Reshaping an Antibody Against a Gimesia Monooxygenase

A proline at the start of a helix sat among the glutamates, glutamines and hydrophobic side chains of a largely helical site. The site belonged to the target, an antibiotic biosynthesis monooxygenase from Gimesia, possibly a single domain of it. The binder was an antibody Fv.

Target sequence: MQETRKTPCYAVIFTSTQTDTQQGYTEMAARMQELAQQQPGFIRMESVRSPEGKGITISYWQDLPSIRGWKENPEHQEAQRLGKQKWYRDFTIEIAKIESVSHFPQD

Starting design: VH: QVQLVQSEAEVKKPGSSVKVSCKASGGRFSRSTISWVRQAPGQGLEWMGGIFLFFDTANYAQKFQGRVTITADKSTSTAYMELSSLRSEDTAVYYCARLDRGKGKGKPPWKEYWGQGTLVTVSS VL: DIQMTQSPSSLSASVGDRVTITCRASQSVSSYVNWYQQKPGKAPKLLIYAASYLQSGVPSRFSGSGSGTDFTLTISSLQPEDFATYYCQQISSRSSTFGQGTKVEIK

In silico complex, binder last:
């Protein structure tokens, strides 16, 4: 271990494709980011979306119990239910353990 | 300070409907979760349903599905619970409860506020 | 709907006793289980949320634990003001259920 980060940590990788119906999505996404930041064990998240509507959101967590708490959050679950009904054509959620971290430029 | 003020006690006949209001002051009403919980005399708490105000989606306990409707008016910061086809078993104190989530990274600032309760008496 | 069964339904204990109240779900539930205290003539008061998180302003003698089907509220040293009825509540995105309550009487 070269650095004293919160490692090993875990990444939740959310990959999605949007539908043509996007009314309310930006507000929902902003709310979910706010809620995630308040969850115990949350470290950070990053999100990108292509012009074609393909999106990737990666959130970083201290441990698996923290991820479970986020997954089970009732408002987060409601957002996912609505997402399946109107905002997402499909999505995939993958949980990965971070084995190492390298930076450029060096800290 | 968040405060929830409920409508006054009501006496209703069997078969009628009642609509209880819950007016909120303070906080961000439109981002709250509102639950409705009742308690018959000498009995425990019973969840009836709730609404995620951010999403405008309501859910109901199976026992009340088809008889209860939960709504809200964001412009007046007021939530409503309407119970139809009243029976004597529906005599209870009806509470609204509001869950607010504050801001702040890394801490879950959970605040839950309860109204004073509304007694609904159903008698012949 | 999920059933939440509390035990015991009532108990009598002395000031200073350790008190344990259990709540069992009829099927596995998320960690979003709350515990409430209710005194006669008053609305319920939230003590514990998400199984184990102490609500702000609640004395540290209260603690919660559990996952899956079994959840526990513990009062490490009972005080005279802890005379009340205690309820568990499971919370999901689509429903919620209270336990039937446990009345705690102080000798």
């Amino acid at each position: 271990m070269q650095e004293t980060r919160k490692t090993p940590c875990y990444a939740v990788i959310f990959t999605s494709t949007q539908t043509d119906t996007q009314q309310g999505y930006t507000e929902m996404a902003a709310r979910m980011q706010e809620l995630a930041q308040q969850q115990p064990g949350f470290i950070r998240m990053e999100s990108v979306r292509s012009p074609e509507g393909k999106g990737i959101t990666i959130s970083y967590w201290q441990d698996l119990p923290s991820i479970r708490g986020w997954k089970e959050n009732p408002e987060h679950q409601e957002a996912q239910r609505l997402g399946k009904q109107k905002w997402y054509r499909d999505f995939t959620i993958e949980i990965a353990k971070i084995e190492s971290v390298s930076h450029f430029p060096q800290d | 300070q968040v405060q929830l003020v409920q409508s006054e006690a009501e006496v209703k006949k069997p078969g009628s409907s009642v609509k209880v209001s819950c007016k909120a002051s303070g906080g961000r009403f439109s981002r709250s979760t509102i639950s409705w919980v009742r308690q018959a005399p000498g009995q425990g708490l019973e969840w009836m349903g709730g609404i995620f105000l951010f999403f405008d989606t309501a859910n109901y306990a199976q026992k009340f599905q088809g008889r209860v409707t939960i709504t809200a008016d964001k412009s007046t910061s007021t939530a409503y619970m309407e119970l139809s086809s009243l029976r004597s078993e529906d005599t209870a104190v009806y509470y609204c409860a509001r869950l607010d989530r504050g801001k702040g990274k890394g801490k879950p600032p959970w605040k839950e506020y309860w109204g004073q309760g509304t007694l609904v008496t159903v008698s012949s | 709907d999920i059933q939440m069964t509390q035990s015991p339904s009532s108990l009598s204990a002395s000031v200073g006793d350790r008190v344990t109240i259990t709540c069992r779900a009829s099927q596995s539930v998320s960690s979003y289980v709350n515990w409430y205290q209710q005194k006669p003539g008053k609305a319920p008061k939230l003590l514990i949320y998400a199984a184990s998180y102490l609500q702000s302003g609640v004395p540290s003698r209260f603690s919660g634990s559990g996952s899956g089907t079994d959840f526990t509220l513990t009062i490490s040293s009972l005080q005279p003001e802890d005379f009340a009825t205690y309820y568990c509540q499971q919370i999901s995105s689509r429903s919620s259920t209270f336990g039937q309550g446990t009345k705690v009487e102080i000798k």

All structures and binding effects were computed, and experiments might show otherwise. Numbering runs sequentially along each chain, and antibody residues are marked VH or VL. Each round altered the working design, the best one found up to that point, and was judged against it.

In round 1, VH F55L was predicted to be highly detrimental to binding. The CDR-H2 phenylalanine had packed against target M28, M32, E75, E78, A79 and L82, whereas the variant could not be placed reliably. Leucine is also hydrophobic, but was probably too small to fill the same space. It was discarded.

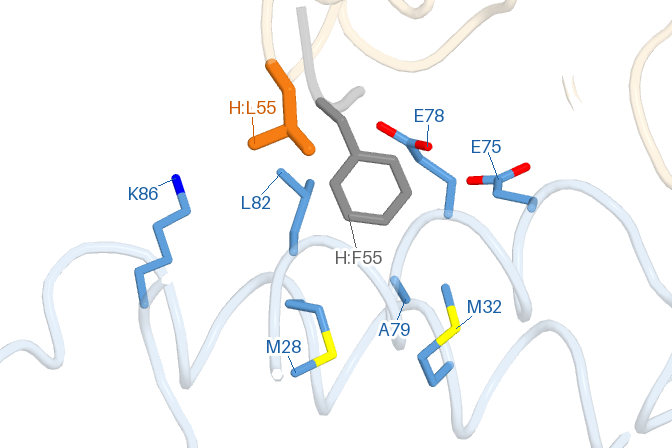
VH F55L overlaid on the earlier pose near target M28, M32 and L82, with the old side chain gray, the new one orange and target residues blue. In every panel, a dashed line is a polar contact in that particular model; the text follows the consensus of the predictions, so the two can differ.

Round 2 combined VH P108I, VL S30D and VL S92M, and predicted binding trailed far behind the working design. VL S30 had rested on target E72, while VH P108 grazed target Q38 and P40, and VL S92 grazed target P74. No dependable pose emerged. An aspartate may have repelled the glutamate, but its effect was not isolated. None was kept.

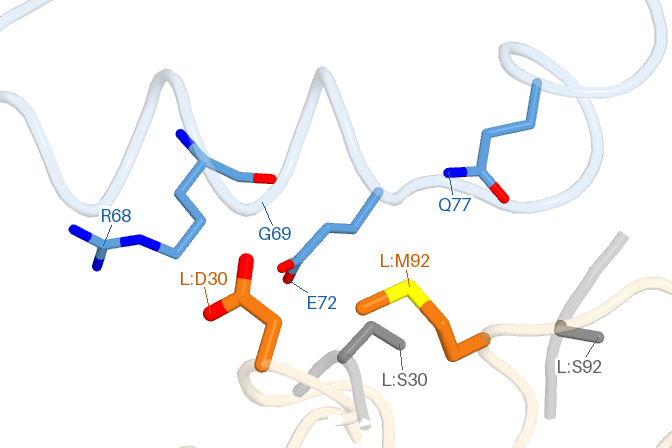
VL S30D and S92M overlaid on the earlier pose near target E72 and Q77.

With VH F54K, VH G106N and VL R94E in round 3, modelled recognition deteriorated sharply. VH F54 had packed on target E27, M28 and R31, VH G106 had formed a backbone hydrogen bond with target Q37, and VL R94 had lain near the like-charged target R81. The variant's pose was uncertain, and it was dropped. Losing the ring may have outweighed any benefit of reversing the VL charge.

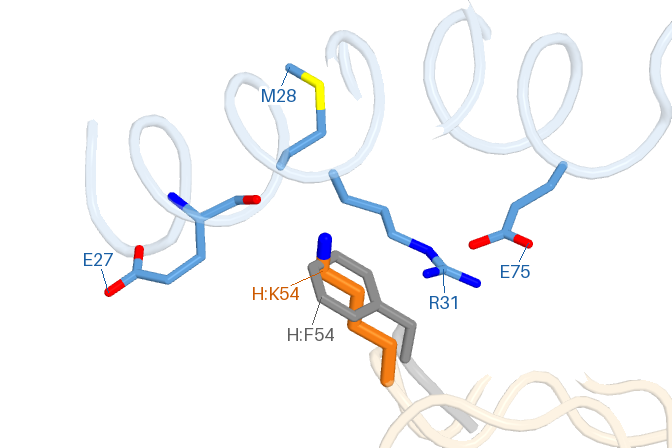
VH F54K overlaid on the earlier pose near target E27, M28 and R31.

Round 4 introduced VH F54Y, VH K103L and VL S30P, and predicted affinity decreased. Tyrosine preserved the ring that had faced target M28 but added a polar hydroxyl. VH K103 had only brushed target E34 and Q38, and proline constrained the VL loop beside target E72. Without a reliable pose, the cause remained open, and the working design stood.

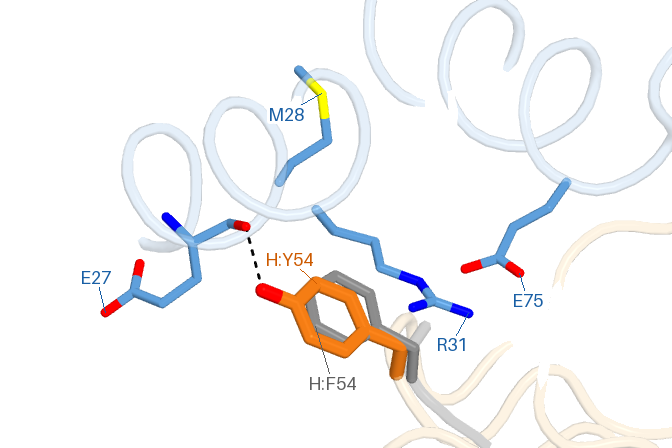
VH F54Y beside target E27, M28 and R31.

In round 5, VH R31Y was predicted to benefit binding. The CDR-H1 arginine had formed a salt bridge with target E34 but also lay against the positive target R31. Tyrosine kept the packing and backbone hydrogen bond to target R31 without the like charge. That relief apparently outweighed losing the bridge, along with the VH R101 salt bridge to target E75 and a VL S31 hydrogen bond to target E72. The variant became the working design.

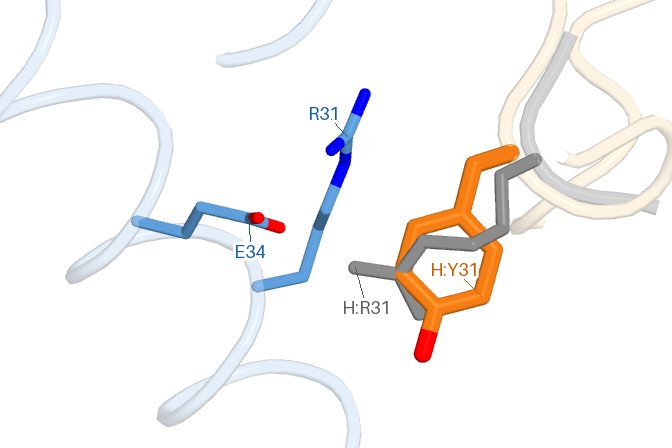
VH R31Y beside target R31 and E34.

Round 6 tested VH R28Y, VL Y32F and VL S93G, and computed binding fell far short of the working design. The substitutions removed the VH R28 charge that paired with target E34, the VL Y32 hydroxyl from a residue hydrogen-bonded to target Q39, G69 and N73, and the VL S93 side chain beside target P74. Any of these could have mattered. The variant had no trustworthy pose and was rejected.

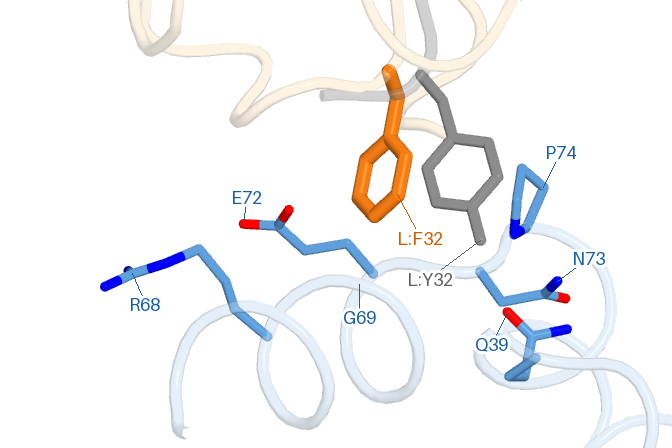
VL Y32F overlaid on the earlier pose near target Q39, G69 and N73.

With VH L99F, R101Y and K111R in round 7, modelled recognition improved. Within CDR-H3, VH R101 had packed on target L35, and tyrosine reached both L35 and target Q38. VH positions 99 and 111 made no steady contact before or after, and VH T57 lost its packing on target E78. The broader ring contact was a plausible explanation, though not separately tested. All three were carried forward.

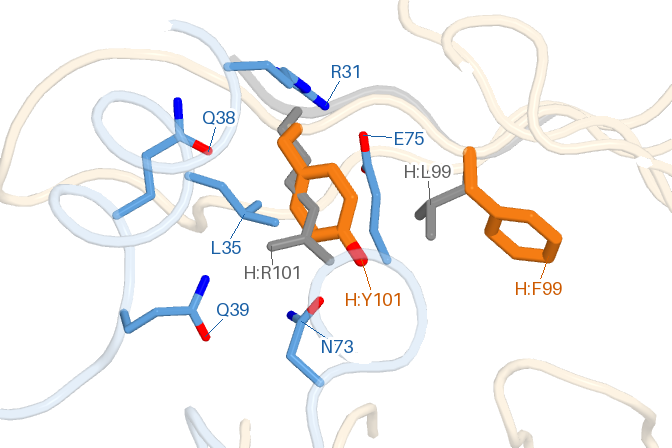
VH R101Y and L99F with target L35, Q38 and N73.

Round 8 made VH F52W, and predicted affinity decreased steeply. The CDR-H2 phenylalanine had lain across target P74, E75 and E78, but the variant gave no reliable pose. The larger indole probably did not fit against this helix, and phenylalanine stayed.

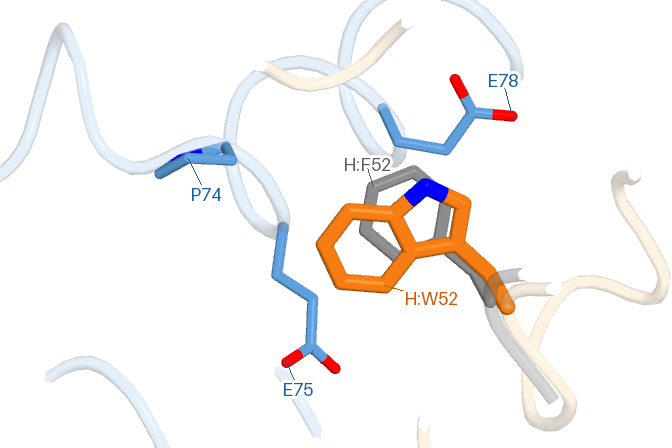
VH F52W beside target P74, E75 and E78.

In round 9, VH R28G was predicted to be detrimental. The arginine had formed a salt bridge with target E34, despite lying near target R31. Glycine made no steady contact, although VH P108 gained packing on target P40. Here the attraction seemed worth the nearby like charge, and arginine was retained.

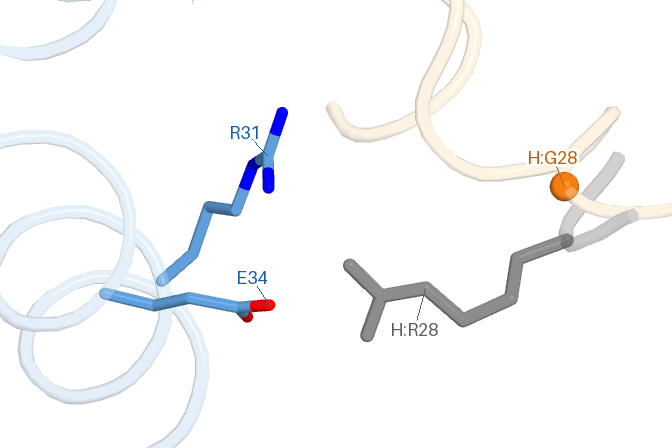
VH R28G near target R31 and E34.

Predicted binding by the round 10 variant, VH P109D, surpassed that of the working design. Proline had packed on target Q38, while aspartate made no lasting contact. Elsewhere, VH P108 settled on target P40 and VH T57 regained packing on target E78, though VL S93 lost touch with target Q77. Removing the proline may have let CDR-H3 seat itself better. The substitution was adopted.

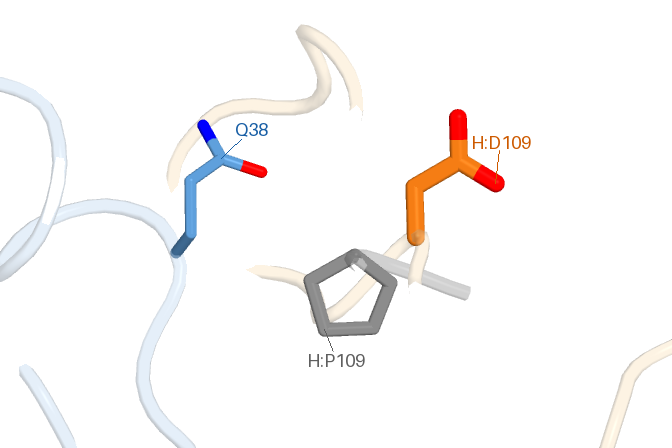
VH P109D near target Q38.

With VH G102D in round 11, modelled recognition deteriorated. Both glycine and aspartate only skimmed target Q38, so the contacts did not explain the result. Glycine stayed, perhaps suiting the turn of CDR-H3 better.

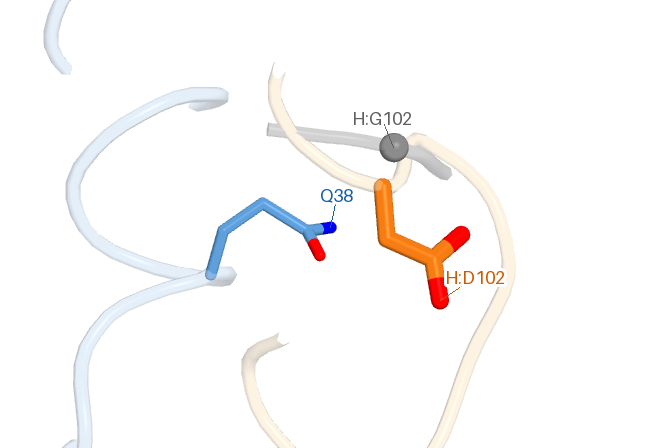
VH G102D near target Q38.

Round 12 tried VL V29I, and predicted affinity roughly matched the working design. Neither CDR-L1 side chain engaged the target steadily, and losing the backbone hydrogen bond from VL S31 to target E72 carried no evident cost. Valine was retained.

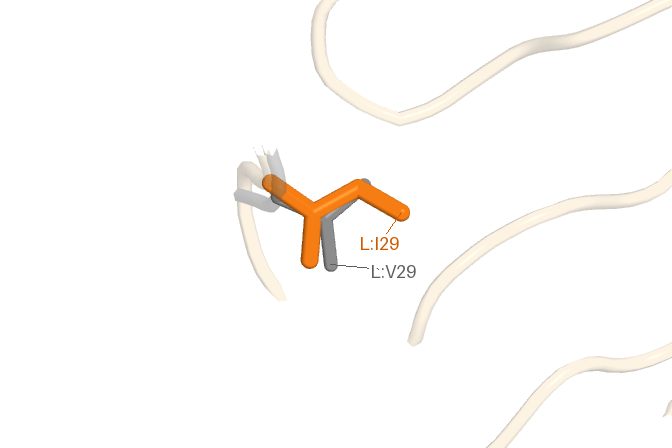
VL V29I, with no target residue close enough to draw.

In round 13, VL S93V was predicted to be about neutral. Serine in CDR-L3 had packed on target P74, and valine also reached target Q77 and E78. VH W110 gained packing on target Q39, but VL I91 lost its contact with target P74. The gains and loss may have offset each other, and serine remained.

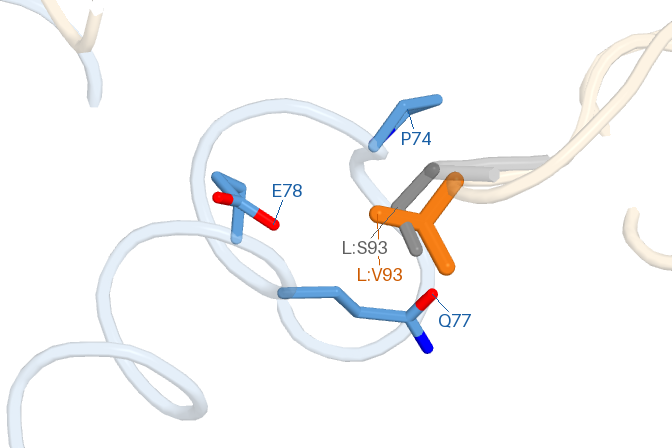
VL S93V beside target P74, Q77 and E78.

Computed binding by the round 14 variant, VL Y32L, trailed the working design. Tyrosine had packed on target G69, E72, N73 and P74, hydrogen-bonding to N73 and the G69 backbone. Leucine kept only the E72 packing, while a hydrogen bond to that glutamate was lost at VL S31 and gained at VL S30. A short aliphatic chain apparently could not replace the ring and hydroxyl, so tyrosine stayed.

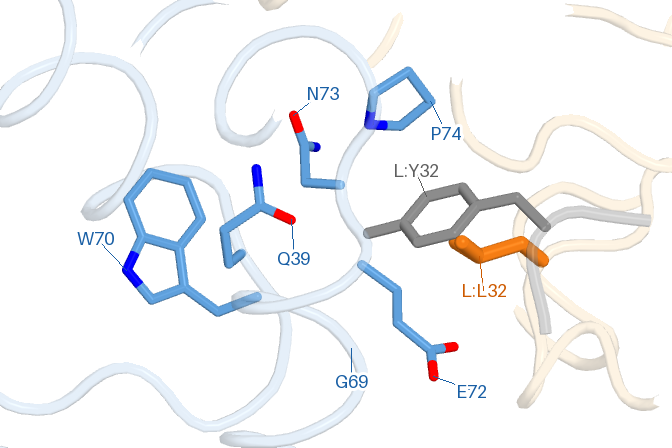
VL Y32L near target G69, E72, N73 and P74.

With VH F55R, VH T57R and VL Y32F in round 15, modelled recognition deteriorated severely. One arginine replaced the ring beside target M28 and M32, another replaced the threonine hydrogen-bonded to target E78, and VL position 32 lost its hydroxyl near target N73. No reliable pose remained, and the set was discarded. Nearby glutamates may not have compensated for charge in a hydrophobic patch, though the effects were inseparable.

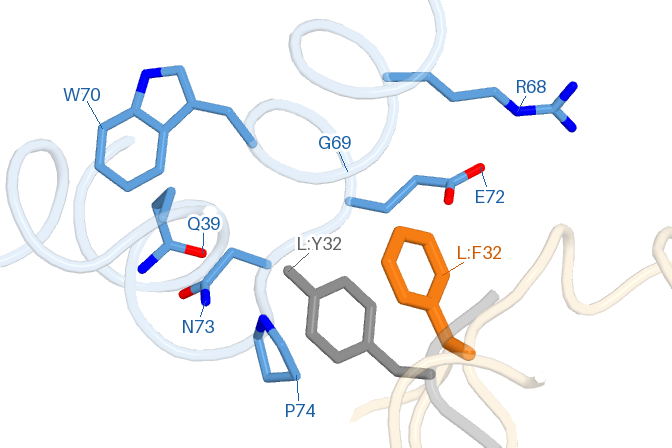
VL Y32F overlaid on the earlier pose near target G69, N73 and P74.

Round 16 made VH G104T, and predicted affinity increased. Glycine had brushed target Q37 and Q38, and threonine made no steady contact. However, VH P108 gained packing on target Q38 and Q39, and VH W110 on target Q39. The less flexible residue may have steadied CDR-H3 against this stretch, and it joined the working design.

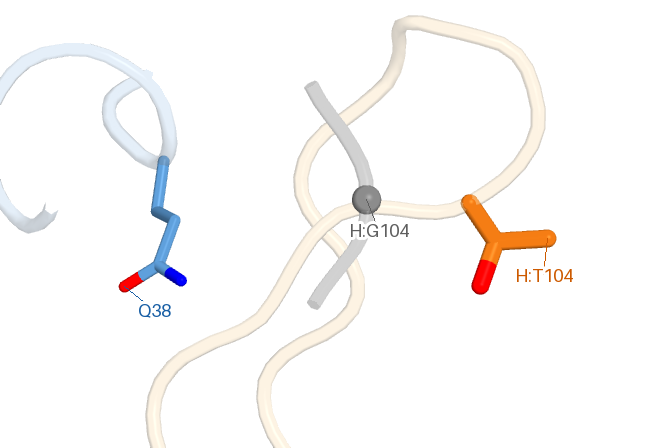
VH G104T near target Q38.

In round 17, VH W110Y was predicted to be detrimental. Tryptophan had packed on target Q39 and P40 and hydrogen-bonded to the backbone of target Q38. Tyrosine held none of these contacts, and a new bond from VH K103 to the target Q37 backbone did not make up the difference. The indole's breadth and NH group probably both helped, and tryptophan was kept.

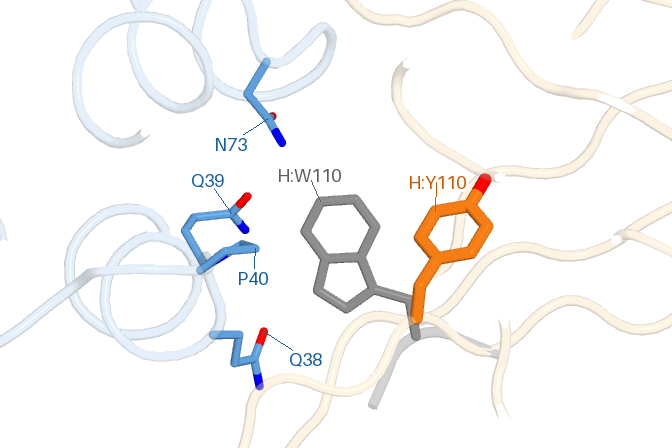
VH W110Y near target Q38, Q39 and P40.

The best design overall was therefore the one from round 16, carrying VH R31Y, L99F, R101Y, G104T, P109D and K111R with VL unchanged. It was predicted to bind far better than the starting design, with a confidently modelled interface.

Final design: VH: QVQLVQSEAEVKKPGSSVKVSCKASGGRFSYSTISWVRQAPGQGLEWMGGIFLFFDTANYAQKFQGRVTITADKSTSTAYMELSSLRSEDTAVYYCARFDYGKTKGKPDWREYWGQGTLVTVSS VL: DIQMTQSPSSLSASVGDRVTITCRASQSVSSYVNWYQQKPGKAPKLLIYAASYLQSGVPSRFSGSGSGTDFTLTISSLQPEDFATYYCQQISSRSSTFGQGTKVEIK

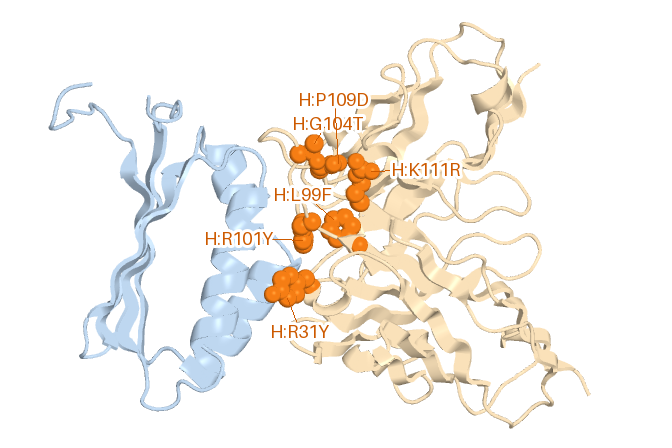
The final complex, with the target pale blue, the binder pale orange and side chains differing from the start as orange spheres.

For this target, the predictions favored aromatic side chains of the appropriate size. Phenylalanine suited VH 55, against target M28, M32 and L82, and VH 52, against the helix beginning at target P74. VH F54 also lay on target M28, though it was never varied alone. Tyrosine at VL 32 and tryptophan at VH 110 combined packing with hydrogen bonds, around target N73 and Q38 respectively. Tyrosine at VH 101 covered target L35 and Q38 and, in the final model, hydrogen-bonded to target N73.

Charge depended on position: the models favored arginine at VH 28, paired with target E34, but neutral tyrosine at VH 31, against target R31. In CDR-H3 they favored threonine at VH 104 and aspartate at VH 109, probably for loop shape. They disfavored leucine at VH 55 or VL 32, tryptophan at VH 52, tyrosine at VH 110, glycine at VH 28 and aspartate at VH 102.